Nanobody substitutions against an archaeal HTH arsR-type protein

Target, an HTH arsR-type domain-containing protein from the TACK group: MDEARRMLKVYRAIDNDHRLNILAVLSNEPGISFNDLAKRIGINRGLLAYHLGVLKRVRLVRCEYERRSKKFTRYWLTEEGMEIVRKFKLNENDEATSIKV

Starting nanobody, numbered sequentially along its chain: EVQLVESGGGLVQPGGSLRLSCAASGYTDSIFLTGWYRQAPGKGREFVAAIYQSGGTGYADSVKGRFTISRDNSKNTVYLQMNSLRAEDTAVYYCAAAPRTGGGWDYWGQGTQVTVSS

The predicted pose of the binder on its target:
């Protein structure tokens, strides 16, 4: 029961094109900065922060905290996040992923 | 436990190259992500580059295009090829590893000094 509820939360968290794209980018570029990630995904900073929050809440993404005015945050996948990317083939450049090439 | 040992640091002229090595030993199957940080005197630790066990690589903007991180799975070793070195690259370089189930960069090496000077 608890595992099923967790997987439902995870699947709901990835049911969004931007969040799928975020996972794909992070699978290929560990340590990408917040600003570069926003440019890569093509969304504004506020929207990116929201989507990263959703992904962090379900433990698919991690960041390294910067204590000051704190824009220098770096991101990478957790092992669980990488498993999602592998399972859904999000880092392949073709029909198996929502990432546009 | 995982132990990390850096090597390959040294003194080099501006524009030169060095290759750093990070050899892992112990329970190395637990490693998910390996990276390099650097710390110059009087400054905070700065991210340089990282590589997943699966092969994806990422770089700080300040080194992109000049540094290349790579891995040799047969030797449990991660490399940092540093080209076009500049004075601002002078620092102690630290190898770090994040385990599959850990909270972050749980393992650190002792550091290796890189000095870029005329």

All structures and effects on binding described here are computed, not measured.

1. The p.Tyr52Ser, p.Ser54Gly, p.Tyr59Arg variant should bind far less tightly than the starting design, and has no reliable modelled pose. In CDR2, Tyr52 originally hydrogen-bonds to the backbone of target Leu26 and Leu77 and packs against Leu26, Ser27, Pro30, Trp76 and Met82. Serine is probably too short to do either job. The other two positions only graze the target, though their effects are not separated here.

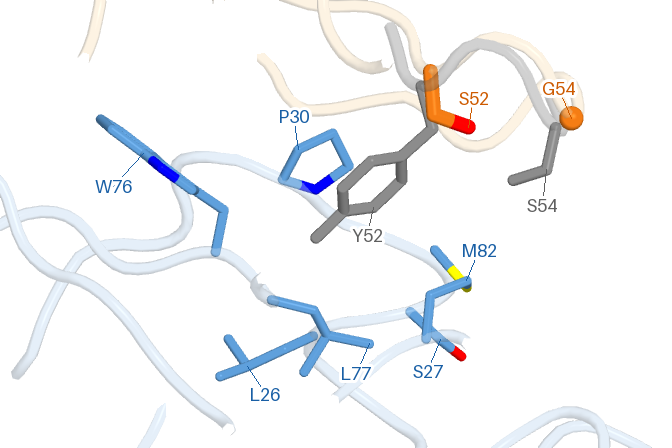
p.Tyr52Ser and p.Ser54Gly overlaid on the earlier pose near target Leu26, Pro30 and Leu77, with old side chains gray, new ones orange and target residues blue. These views use one predicted model apiece and draw its polar contacts as dashes; a bond that most other predictions lack is treated as absent in the text.

2. With p.Phe32Leu, p.Tyr52Arg and p.Ser54Glu, computed affinity declines steeply and no dependable pose emerges. Phe32, in CDR1, normally lies against target Leu77, Thr78, Glu79 and Met82. Leucine keeps its hydrophobic character, whereas arginine replaces the Tyr52 ring with a flexible, charged chain, plausibly the greater disruption.

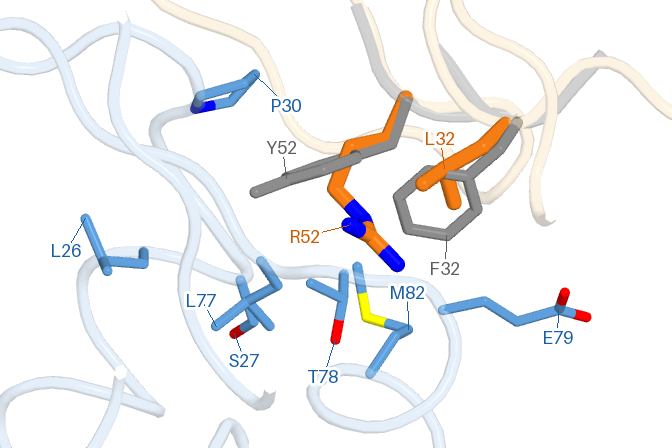
p.Tyr52Arg and p.Phe32Leu overlaid on the earlier pose near target Leu26, Leu77 and Met82.

3. p.Thr57Ala leaves the predicted hold on the target tighter, and this design becomes the current lead. Both threonine and alanine at this CDR2 position merely brush the target loop around Asn28, Glu29 and Pro30. A smaller side chain may sit more easily there, but the contacts do not explain the gain.

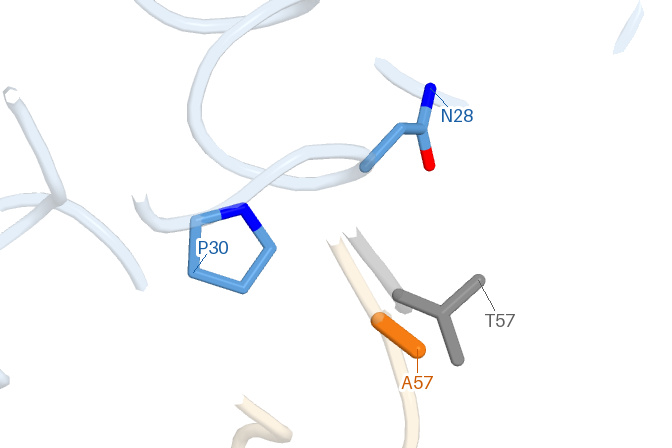
p.Thr57Ala beside target Asn28 and Pro30.

4. The combination p.Phe32Met, p.Gly56Ala and p.Gly104Leu is predicted to be affinity-preserving, so the lead stands. Ala56 packs on target Asn28, CDR3 Leu104 reaches target Arg62, Glu64 and Trp76, and framework Tyr37 gains a hydrogen bond to target Glu64. However, Met32 lacks phenylalanine's contacts with target Leu77 and Met82, and Tyr52 loses packing on target Leu26 and Trp76. Gains and losses may cancel.

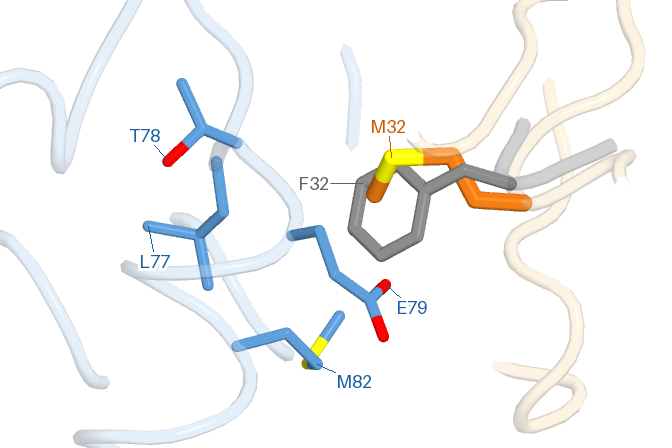
p.Phe32Met beside target Leu77, Thr78, Glu79 and Met82.

5. Given p.Gly103Asp, the model expects essentially unaltered binding, and the substitution is not kept. The glycine's backbone hydrogen bond to target Arg62 disappears, and aspartate only skims that residue, forming no salt bridge despite their opposite charges. Binder Tyr37 gains a hydrogen bond and packing with target Glu64, perhaps compensating.

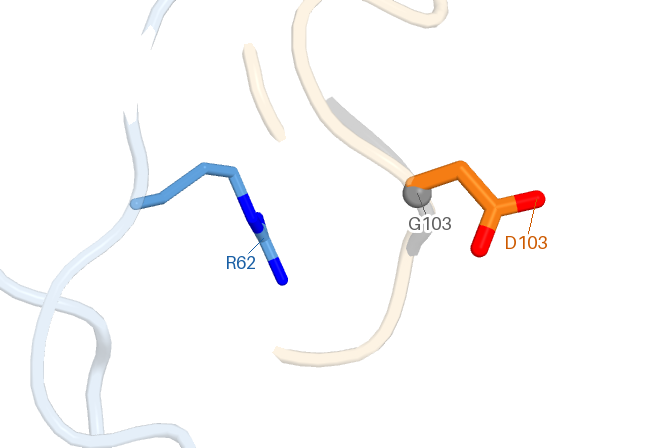
p.Gly103Asp beside target Arg62.

6. Together, p.Phe32Asn, p.Tyr52Ala and p.Gly104Asp greatly weaken predicted binding, leaving no trustworthy pose. Two aromatic side chains that both touch target Leu77 and Met82 give way to small ones, which probably leaves this hydrophobic surface uncovered. Any benefit from an acid near target Arg62 cannot be judged.

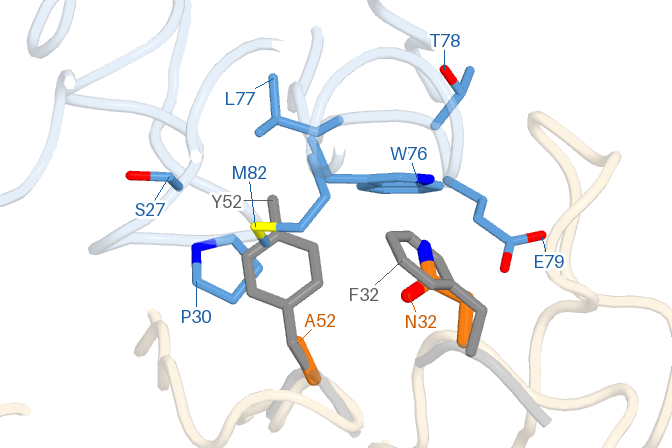
p.Tyr52Ala and p.Phe32Asn overlaid on the earlier pose near target Pro30, Leu77 and Met82.

7. The p.Phe32Arg, p.Ala57Phe, p.Gly58Val variant should bind much less tightly than the current lead, and cannot be placed with confidence even though Tyr52 remains. Arginine brings charge to a partly hydrophobic patch, while positions 57 and 58 become bulkier beside target Glu29 and Pro30. Either the charge or crowding could be responsible.

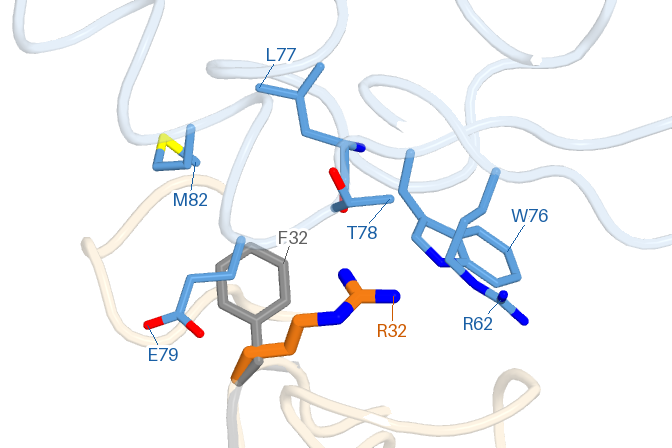
p.Phe32Arg overlaid on the earlier pose near target Leu77, Glu79 and Met82.

8. With p.Asp29Ser, p.Phe32Leu and p.Gln53Asp, affinity in silico is on par with the current lead, which stays. Binder positions 29 and 53 make no lasting contact before or after. Leu32 keeps target Thr78 and Glu79 but gives up Leu77 and Met82. Position 32 thus appears not to need a ring, which shifts suspicion in design 2 toward the CDR2 substitutions.

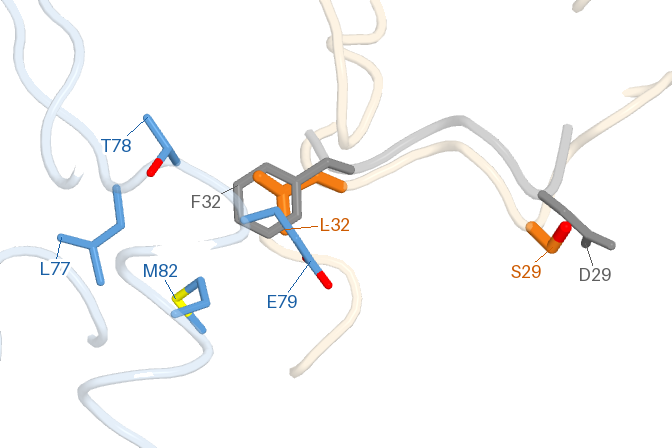
p.Phe32Leu and p.Asp29Ser, with target Leu77, Thr78, Glu79 and Met82.

9. p.Leu33Gly, p.Tyr52Phe and p.Tyr59Gln leave the predicted hold far looser, with no settled pose. Glycine removes the CDR1 side chain that rests on target Pro30 and Trp76, while phenylalanine lacks the hydroxyl that lets Tyr52 bond to the target backbone. Tyr59 makes only glancing contact with target Pro30, so the first two are likelier causes.

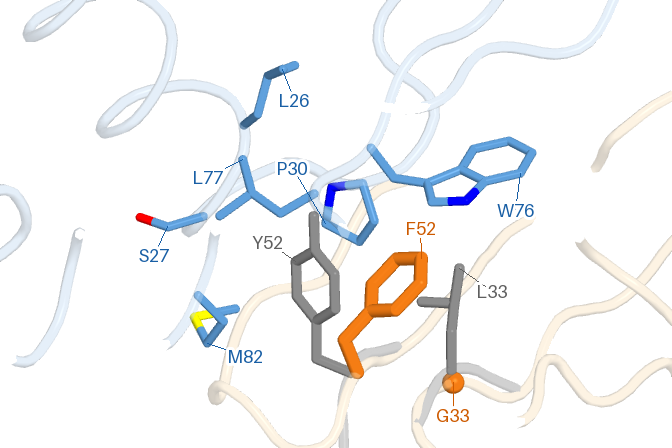
p.Tyr52Phe and p.Leu33Gly overlaid on the earlier pose near target Leu26, Pro30, Trp76 and Leu77.

10. The set p.Phe32Met, p.Leu33Ile and p.Gly104Leu is predicted to be affinity-enhancing and becomes the current lead. Met32 now keeps all four of phenylalanine's partners, Ile33 retains target Trp76 but not Pro30, and Leu104 packs on target Arg62 and Trp76. Tyr52 loses its own contact with that tryptophan. In the framework, Tyr37 hydrogen-bonds to target Glu64 and Lys64 forms a salt bridge with target Asp36. Comparison with design 4 hints that Ile33 helps, but that design also carries Ala56, so the credit remains shared.

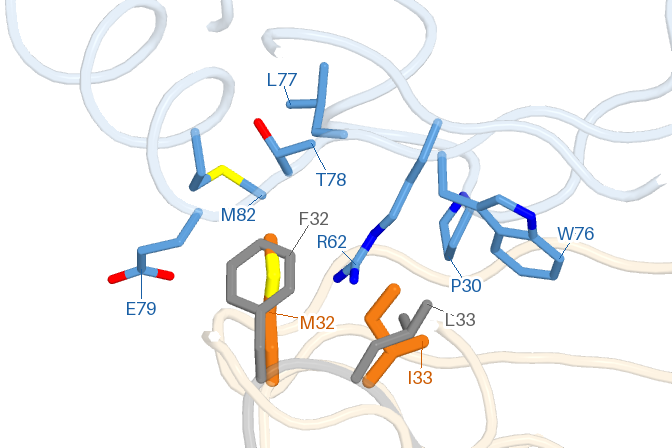
p.Phe32Met and p.Leu33Ile beside target Pro30, Trp76, Leu77 and Met82.

11. Given p.Tyr52Phe alone, the model expects sharply diminished binding and finds no convincing pose. The ring that packs on target Leu26, Ser27, Pro30 and Met82 remains, and only the hydroxyl is removed. This strongly suggests that its hydrogen bonds to the backbone of target Leu26 and Leu77 anchor the complex. Burying those polar groups without a partner would be costly.

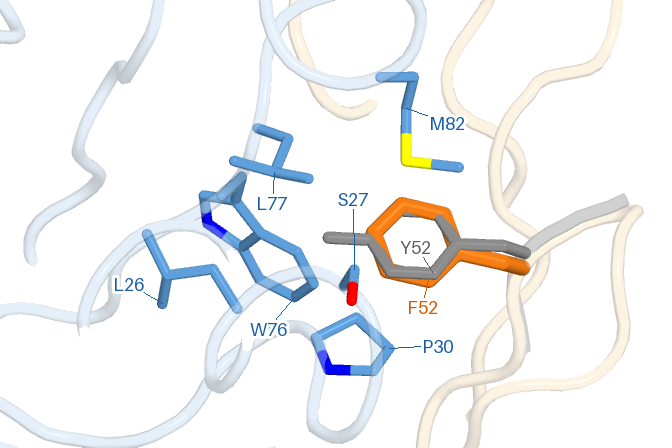
p.Tyr52Phe beside target Leu26, Pro30, Leu77 and Met82.

12. Combining p.Ala50Leu, p.Tyr52Phe and p.Ser54Ala severely weakens predicted binding, and the pose is again uncertain. Ala50 sits against target Pro30 and Trp76, while Ser54 grazes target Met82 and Arg86. Extra hydrophobic character does not rescue the missing hydroxyl. Because p.Tyr52Phe suffices for such a loss, little can be concluded about the other two.

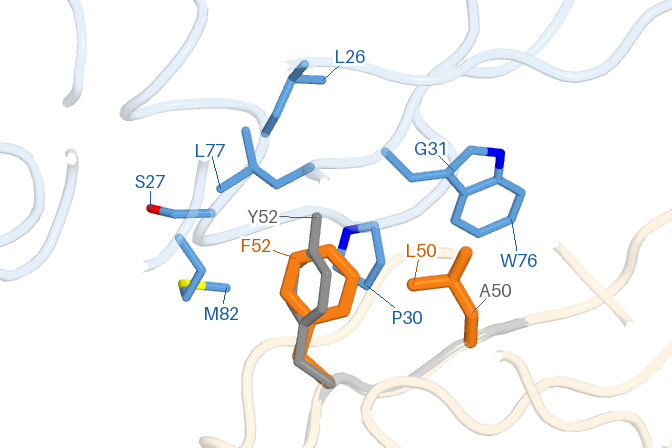
p.Tyr52Phe and p.Ala50Leu overlaid on the earlier pose near target Pro30, Trp76 and Leu77.

13. The p.Tyr52Lys, p.Gly58Phe, p.Gly102Glu variant should bind far less tightly than the current lead, and yields no reliable pose. Lysine can donate hydrogen bonds but lacks tyrosine's flat, rigid shape. Phe58 may also crowd target Glu29 and Pro30, and the effect of Glu102 near target Arg62 cannot be separated.

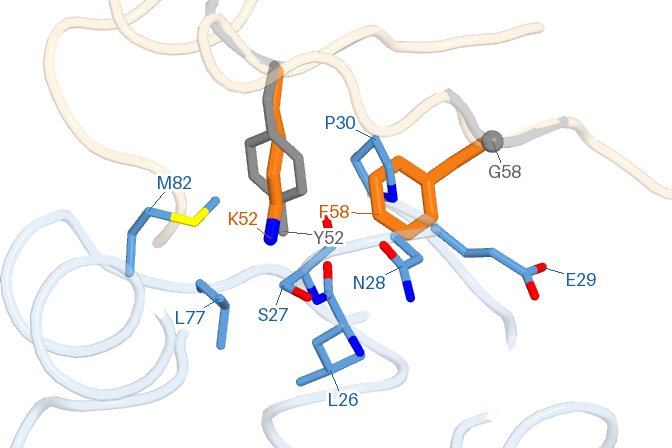
p.Tyr52Lys and p.Gly58Phe overlaid on the earlier pose near target Leu26, Glu29, Pro30 and Leu77.

14. With p.Ala98Ile, computed affinity falls far below that of the current lead. Alanine at this CDR3 position only brushes target Arg62. Isoleucine packs on target Trp76, and binder Gly102 and Gly103 gain backbone hydrogen bonds to target Arg62. These added contacts do not account for the loss; the bulky, branched side chain may strain the loop.

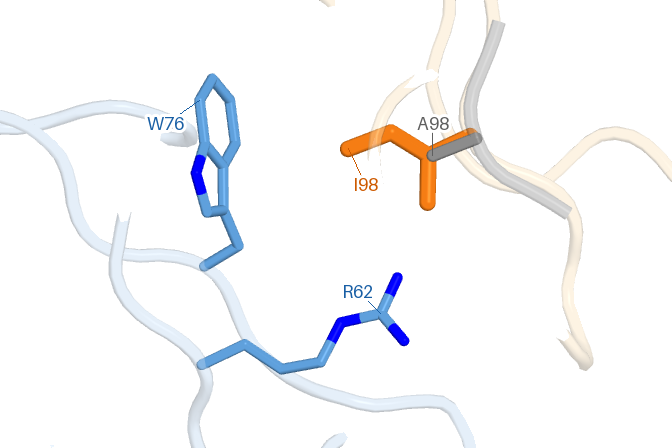
p.Ala98Ile beside target Arg62 and Trp76.

15. p.Gln53Asp, p.Gly56Ala and p.Gly103Asp leave the predicted hold tighter, making this the current lead. Ala56 packs on target Asn28, and the backbones of binder Pro99 and Gly102 hydrogen-bond to target Arg62, which Asp103 itself only grazes. The gain comes despite Asp53 lying near the like charge of target Glu79 and binder Lys64 losing its salt bridge. Each substitution appears earlier in a neutral design, so the benefit may depend on their combination or on the new background.

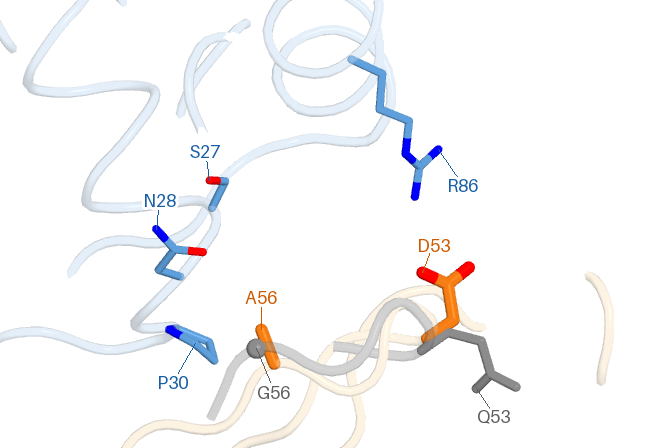
p.Gly56Ala and p.Gln53Asp, with target Ser27, Asn28, Pro30 and Arg86.

16. The combination p.Met32Phe, p.Ala98Ile and p.Leu104Gly is predicted to be affinity-lowering. Phe32 misses target Leu77, Gly104 gives up leucine's packing on target Arg62, Cys63 and Trp76, and binder Pro99 loses its backbone hydrogen bond. Ile98 again reaches target Trp76. Given design 14, it is a likely contributor, although the two reversions may also matter.

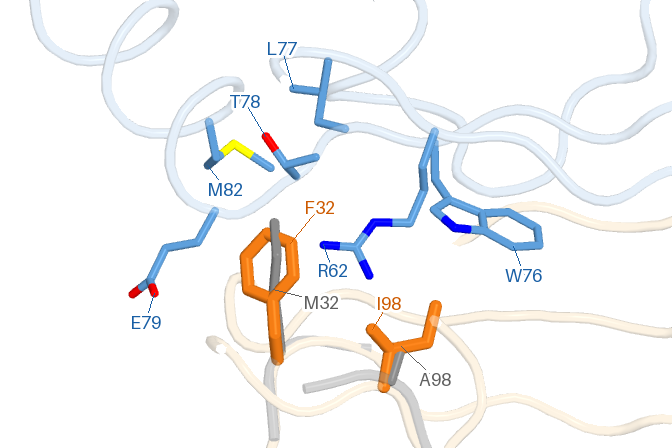
p.Met32Phe and p.Ala98Ile beside target Arg62, Trp76, Leu77 and Met82.

17. Given p.Tyr52Ile, p.Ala56Lys and p.Arg100Trp, the model expects greatly diminished binding, though it still produces a pose. Ile52 touches target Pro30 and Met82 but makes neither backbone hydrogen bond. Trp100 packs on target Glu79 and Met82 at the cost of arginine's salt bridge to Glu79, and Met32 loses target Leu77 and Glu79. A new hydrogen bond from Lys56 to target Asn28 appears unable to offset these losses.

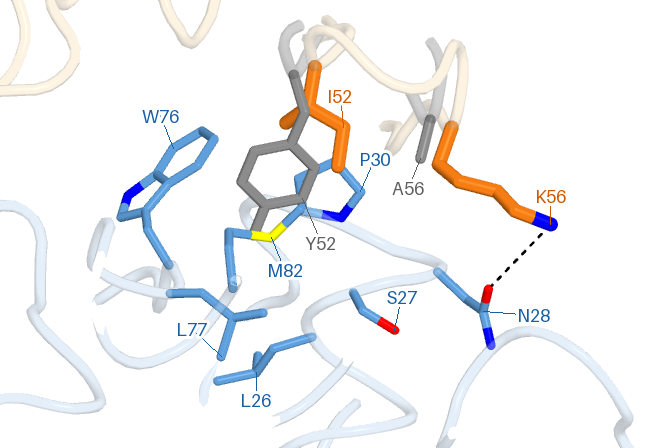
p.Tyr52Ile and p.Ala56Lys beside target Leu26, Asn28, Pro30 and Met82.

Design 15 is the best overall, with a confidently modelled interface and far stronger predicted binding than the start. It carries p.Phe32Met, p.Leu33Ile, p.Gln53Asp, p.Gly56Ala, p.Thr57Ala, p.Gly103Asp and p.Gly104Leu.

Final sequence: EVQLVESGGGLVQPGGSLRLSCAASGYTDSIMITGWYRQAPGKGREFVAAIYDSGAAGYADSVKGRFTISRDNSKNTVYLQMNSLRAEDTAVYYCAAAPRTGDLWDYWGQGTQVTVSS

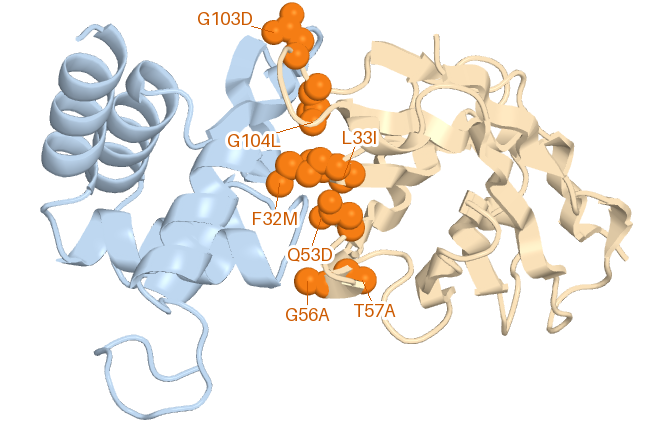
The final complex, with the target pale blue, the binder pale orange and side chains that differ from the start as orange spheres.

Above all, the predictions favor tyrosine at binder position 52, its ring against target Pro30 and Met82 and its hydroxyl bonded to the backbone of target Leu26 and Leu77. Around it they favor hydrophobic side chains: Met32 on target Leu77 to Met82, and Ile33 and Leu104 on target Trp76. Small residues suit the target's Asn28 to Pro30 stretch, with Ala57 the only isolated gain. The final polar contacts join binder Arg100 to target Glu79, binder Tyr37 to target Glu64, and the CDR3 backbone to target Arg62, though none is shown to be essential.

The predictions argue against replacing Tyr52, even with phenylalanine, and against isoleucine at position 98. Less firmly, because these substitutions come only in combinations, they disfavor polar or charged residues at 32, glycine at 33 and bulk at 57 and 58.